The starting design was a 67-residue minibinder of three helices, modelled against ATP synthase subunit delta from the Microgenomates group. Its second helix lay across a largely hydrophobic patch of target strands and helices, while the first and third flanked the helix near the end of the target chain. All structures and changes in binding described here were computed, and none was checked by experiment.

Target sequence, possibly a single domain: MKRKIIKKLAKKSFTKDKIDEKKVNMISNLLNKSDLKVYIKDLKNINSEKIVTVTVASEDGVDELNAYFRKVYPNKKIVVNTDPELINGVRVVDSNNEYEFSLKSFMEDAFKLTND

Starting binder: SEEEKEERRRLLKIVLGILEVAKNPVLRALYIFQAGRQGIPEEEAEKLLKKFLEAAEKKMAELEAQQ

Folding the sequences together gives this model.
């Protein structure tokens, strides 16, 4: 079945958890249009499964953040970015899921319930 | 009144936020990490989250009874 072969080709297109562009170009030239579409989708899915992107407001504490997320995601590569507009927040992208969290906002809201 | 409706919406939003942090492993990890950066040890942050969750569950029941 072509579907299983295409998935296998997509998996083999990675060298040490990174896309090997030389292999991608070679395989892409051998596939017709419909098979290429499936192959590209499989590449994207495999790549997103291997990476967790963490965005922080500043580089302060990045090493601690990296170490902590390696515990949460021991089998994935952690990529840390900065975005000053986040202001005390953290954004995490894991595959198709996106999370955003601010401790200050969370604590302020949560204490309202316990102080009532 | 409109003030009571707004307050009710705000409280529901807070309750749902707490429930999500307690149930979602990624959000829980973010909470623990950021609490640690503020000097709150993980064990204390976990106990505090449990208190927040209990309060959120109680408030949810109250809000449901008022509908």

On helix 2, binder L30, Y31 and Q34 gathered around target F101, F33 lay against target E64, L65 and Y68, and R37 formed salt bridges with target D60 and E64. Binder I18 and F52, from the flanking helices, both met target F106 and A110. Each step mutated the best design so far, called the template.

Step 1, A29M/L30F/L48Y: predicted binding deteriorated versus the template. Binder M29 reached target Y68, F69 and V72, but F30 found no partners beyond those of the leucine, and Y48 lost target M107. Binder V26 also left target V92. Extra bulk may have crowded helix 2, although no single mutation could be blamed.

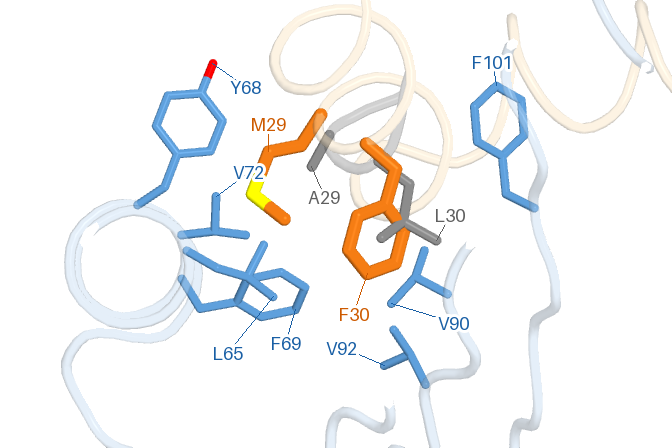
L30F and A29M near target F69, V72, V90 and F101, with old side chains in gray, new ones in orange and target residues in blue. Only one of the repeated predictions is pictured each time, with dashes for its possible hydrogen bonds; the text follows the consensus of the predictions, so the two can differ.

With G17E in step 2, the binder was predicted to hold the target about as tightly. The glutamate rested on target F106, which the glycine had only grazed, but brought its negative charge near target D109. The two effects may have cancelled, and the mutation was not kept.

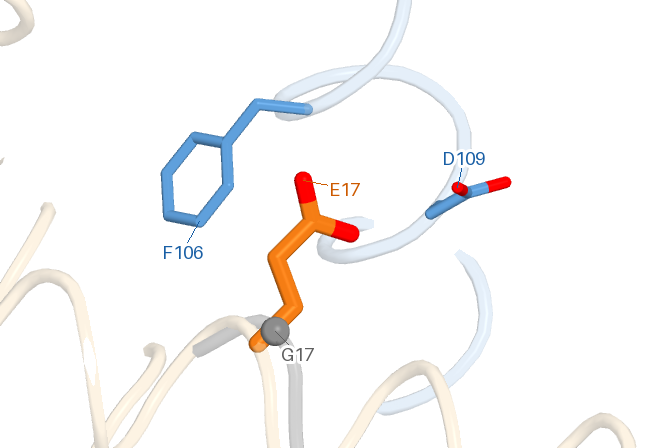
G17E beside target F106 and D109.

When L30A/Y31F/Q34M was introduced in step 3, the modelled complex was far tighter. Binder A30 kept only target F101 of the leucine's partners, and F31 held target F101, L103 and F106 as the tyrosine had. M34 gave up the glutamine's hydrogen bond to the backbone of target L103 but extended to target N88 and G89. Nearby, binder P25, A29 and F33 gained target V72, F69 and V56, respectively. A smaller residue at 30 with less polar neighbours plausibly let the helix settle onto the hydrophobic patch. The credit belonged to the set, and all three entered the template.

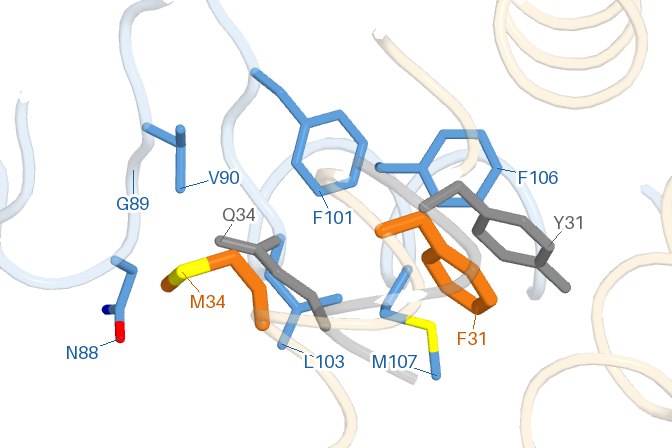
Q34M and Y31F among target N88, G89, V90, F101, L103 and F106.

Step 4, F33Y: computed binding improved over the template. The ring kept target V56, L65, Y68 and V90, added target G61, and made a hydrogen bond to the backbone of target D60. Binder R37 exchanged a hydrogen bond to target S58 for a salt bridge with target E64. Tyrosine probably suited this spot because its ring could stay on the hydrophobic surface while its hydroxyl reached the adjoining loop. Y33 was carried forward.

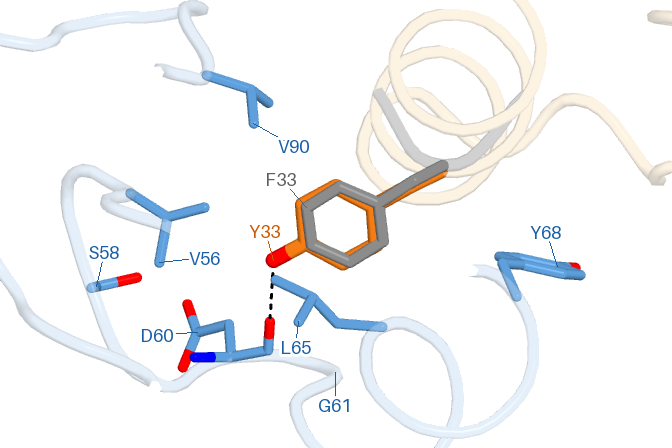
F33Y with target V56, D60, G61, L65, Y68 and V90.

With G17E/M34L/R37Q in step 5, predicted affinity stayed about level, and the template was unchanged. Binder E17 again met target F106 near D109, and L34 covered the methionine's partners plus target G89. Q37 lost the salt bridge to target E64, which suggested that this charge pair was dispensable or that the other mutations offset its loss.

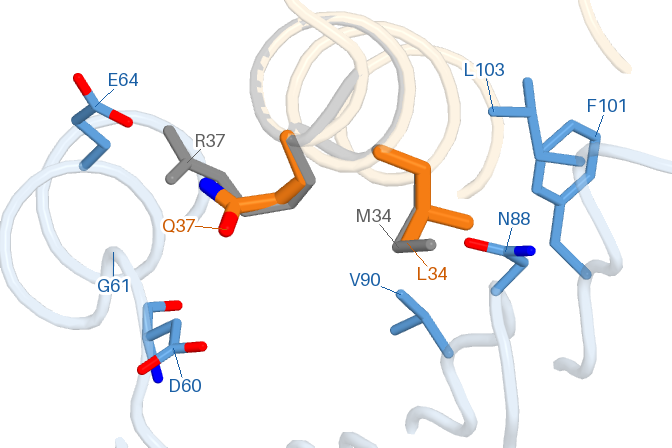
M34L and R37Q with target D60, E64, N88, V90, F101 and L103.

When I18Y/Y33N/E42L was introduced in step 6, the complex was predicted to be far weaker. The binder could not be placed reliably, so only the old contacts offered clues. I18 had fitted against target F106, A110 and L113, where tyrosine may have been too large. Asparagine removed the ring at 33, and leucine could not supply the hydrogen bond from binder E42 to target Y68.

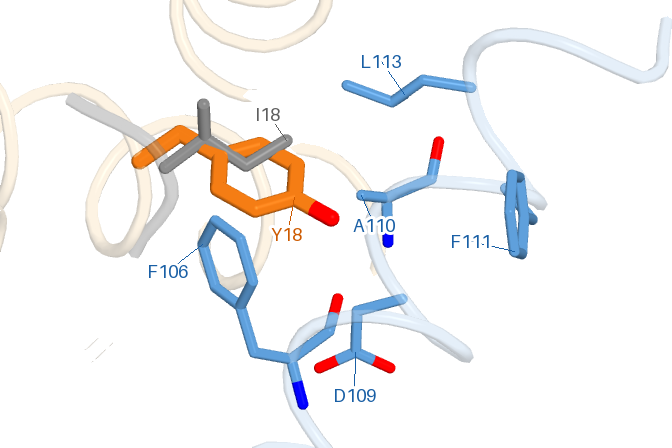
I18Y laid onto the template's pose, near target F106, A110 and L113.

Step 7, E7R: modelled binding held steady. Neither side chain at this helix 1 position made lasting contact with the target, which probably explained why reversing the charge mattered so little. Binder Q38 picked up target L103, but the mutation was not retained.

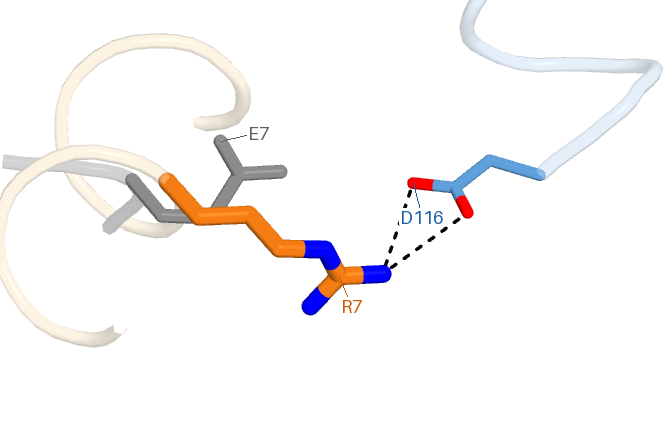
E7R shown with target D116.

With P25I in step 8, the binder was expected to bind far less tightly. Isoleucine touched target V72 just as proline had, so the local contact did not explain the drop. Farther away, binder Y33 lost target G61, R37 its salt bridge to target E64, and I14 its contact with target K112, although F31 and A55 gained target M107 and T114. Proline restricts the backbone and often suits the start of a helix, so it may have set the position of helix 2.

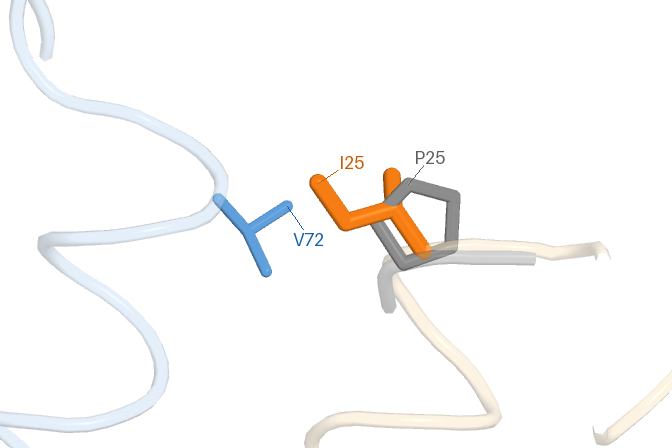
P25I next to target V72.

When G17E/M34L/M60R was introduced in step 9, the computed strength of the complex was little different. Binder E17 and L34 behaved as in step 5, and position 60 on helix 3 had no stable target partner as either methionine or arginine. None of the three was kept.

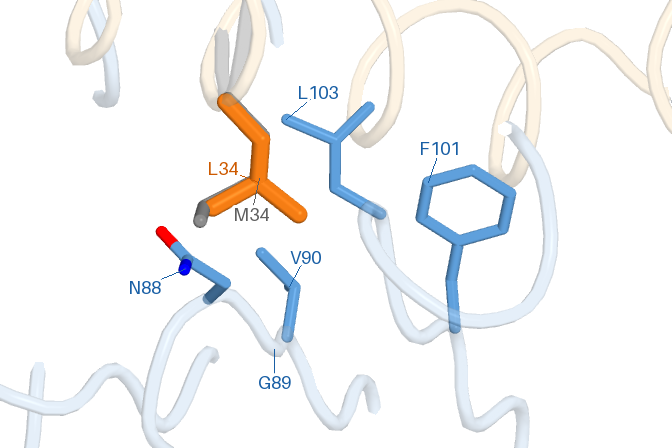
M34L among target N88, G89, V90, F101 and L103.

Step 10, G17E/M34L/F52L: predicted binding stayed near that of the template, which remained in place. Binder L52 kept target F106 and A110 but lost the phenylalanine's reach to target M107, F111 and T114. E17 now leaned on both target F106 and D109, and L34 again added target G89. In this combination, a smaller hydrophobic residue at 52 seemed sufficient.

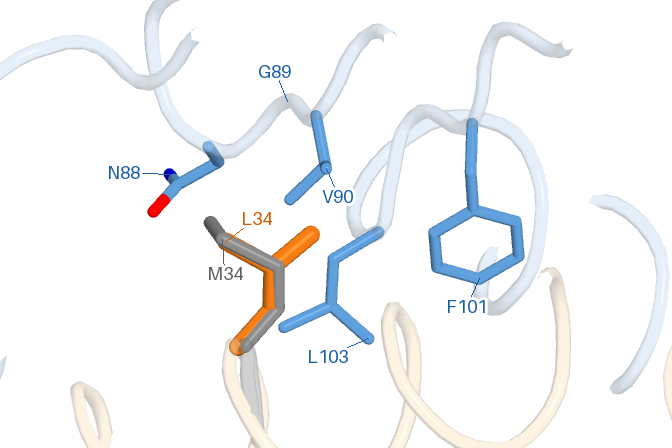
M34L with target N88, G89, V90, F101 and L103 around it.

With A30W/A35Y/F52W in step 11, the binder appeared in the model to bind much less tightly. W30 kept target V90 but traded target F101 for L103, Y35 reached target M107, and W52 lost that same residue. The start of helix 2 also rearranged, with binder P25 moving from target V72 to Y73. This was consistent with large rings displacing the helix, though their separate effects were unknown.

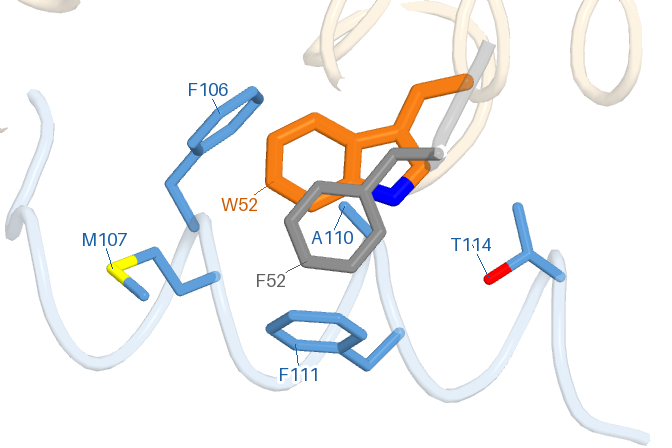
F52W beside target F106, M107, A110, F111 and T114.

When M34L was introduced alone in step 12, the predicted complex was about as tight as before. Leucine retained target N88, V90, F101 and L103 and added G89. Either aliphatic side chain apparently filled this site adequately, and the template kept methionine.

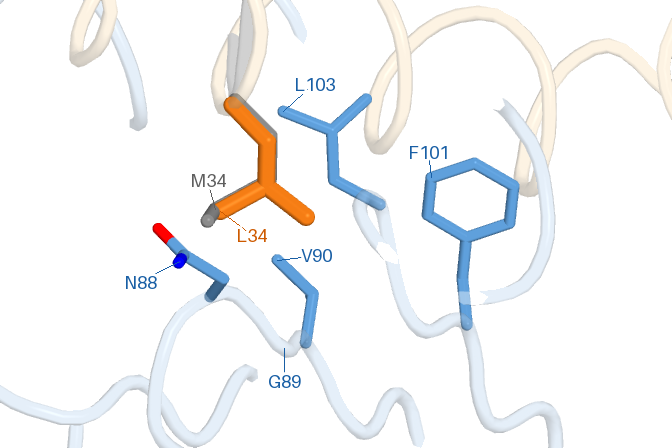
M34L facing target N88, G89, V90, F101 and L103.

Step 13, N24H/A29E/F31S: computed binding deteriorated sharply, and no dependable bound arrangement emerged. Binder N24, in a loop, had only brushed target Y99, whereas A29 had sat on target F69 and F31 on target F101, L103 and F106. Placing a charge against one aromatic surface while removing the ring from another was a likely cause.

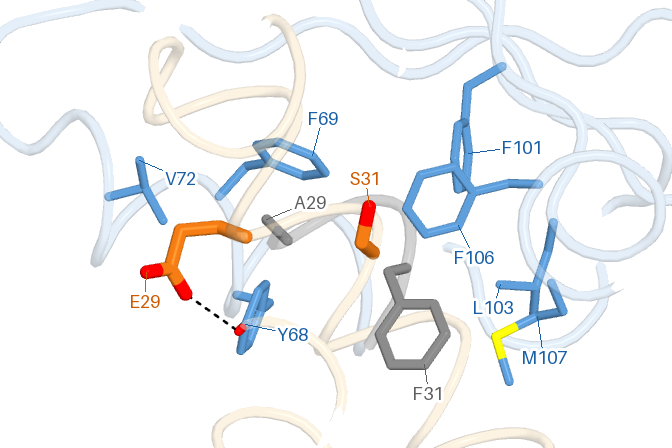
A29E and F31S with target Y68, F69, F101, L103 and F106.

With P25A/A30V/F52Q in step 14, the binder was predicted to bind far more weakly, and its position on the target was uncertain. The set removed the proline beside target V72, put a branched side chain where alanine had met target V90 and F101, and made position 52 polar opposite target F106 and A110. The proline loss echoed step 8, but any of the three could have contributed.

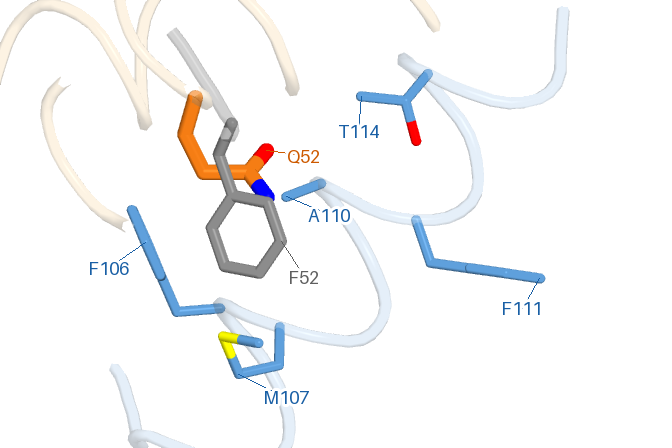
F52Q with target F106, M107, A110, F111 and T114.

When A29S/F31H/A56G was introduced in step 15, the modelled complex was much weaker. Binder S29 gained a hydrogen bond to the backbone of target Y68, but H31 lost target L103, and binder L48 came off target M107. Position 56 only skimmed target L113 before and after. More polar residues on the hydrophobic face, perhaps with glycine loosening helix 3, seemed to outweigh the added hydrogen bonding.

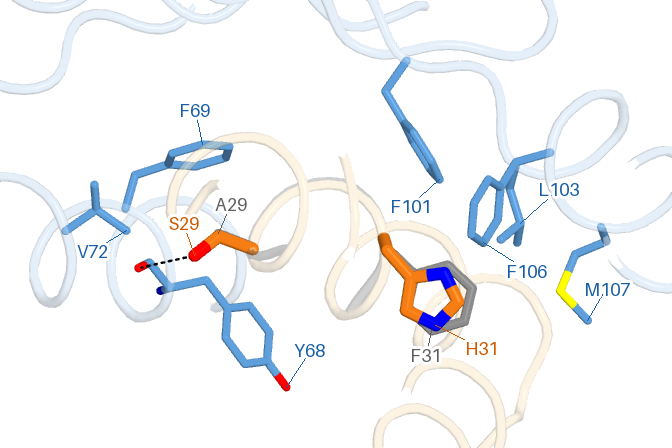
F31H and A29S near target Y68, F69, F101, L103 and F106.

Step 16, G17K/Y33Q/M34Q: predicted binding fell below that of the template. Binder K17 reached target F106, but Q33 held only target L65 and Y68, giving up target V56, G61, V90 and the hydrogen bond to D60. Q34 exchanged target N88 for G89, and binder A30 lost target V90. The two glutamines probably covered the hydrophobic patch less well than tyrosine and methionine.

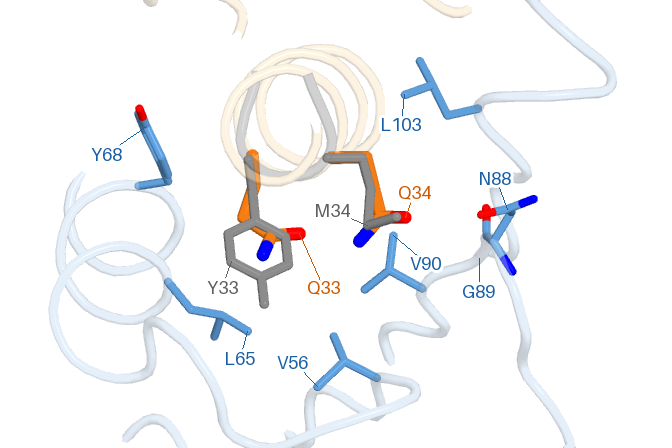
M34Q and Y33Q among target V56, L65, Y68, N88, V90 and L103.

With A30F/F31S/R37N in step 17, expected binding was far weaker, and the model gave no trustworthy placement. The mutations added bulk where alanine had faced target V90 and F101, removed the ring that had lain on target F101, L103 and F106, and took away the charge paired with target E64. Since that salt bridge had been lost without evident cost in step 5, the first two were the likelier causes.

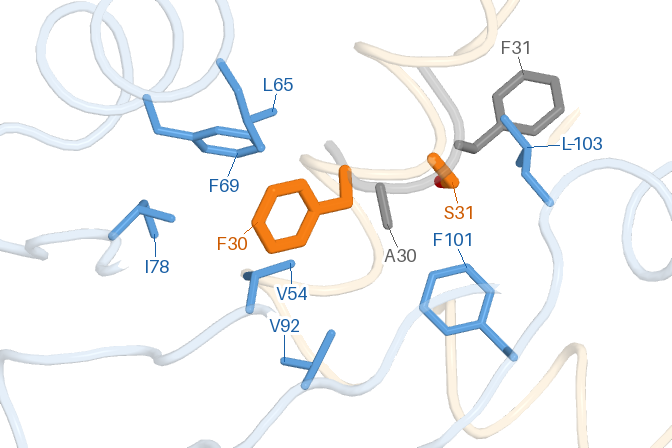
A30F and F31S with target L65, F69, V92, F101 and L103.

The best design overall was the template from step 4, which carried L30A/Y31F/F33Y/Q34M. It was predicted to bind far better than the starting design, and its interface was modelled with confidence.

Final binder: SEEEKEERRRLLKIVLGILEVAKNPVLRAAFIYMAGRQGIPEEEAEKLLKKFLEAAEKKMAELEAQQ

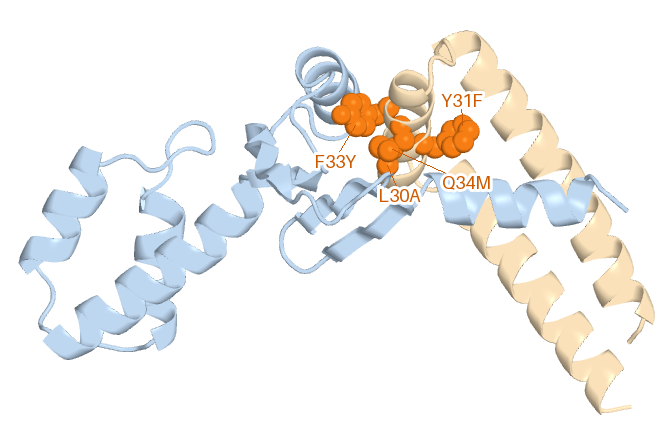
The whole final complex, with the target in pale blue, the binder in pale orange and side chains that differ from the start as orange spheres.

The predictions favored a binder whose second helix presented a close-fitting, mostly nonpolar face to target V90, F101 and L103. That meant alanine at binder position 30, phenylalanine at 31, and methionine or leucine at 34. Tyrosine at 33, the one gain isolated by a single mutation, combined ring packing with a hydrogen bond to the backbone of target D60. Proline was favored at 25, and every set that replaced alanine at 29 fared worse. Binder I18 and F52 covered target F106 and A110, with leucine tolerated at 52 in one combination, while the changes tried at 7, 17, 37 and 60 brought no evident gain. The predictions argued against replacing P25 and, on the evidence of combined mutations, against bulk at 30 and polar substitutes for the rings at 31, 33 and 52.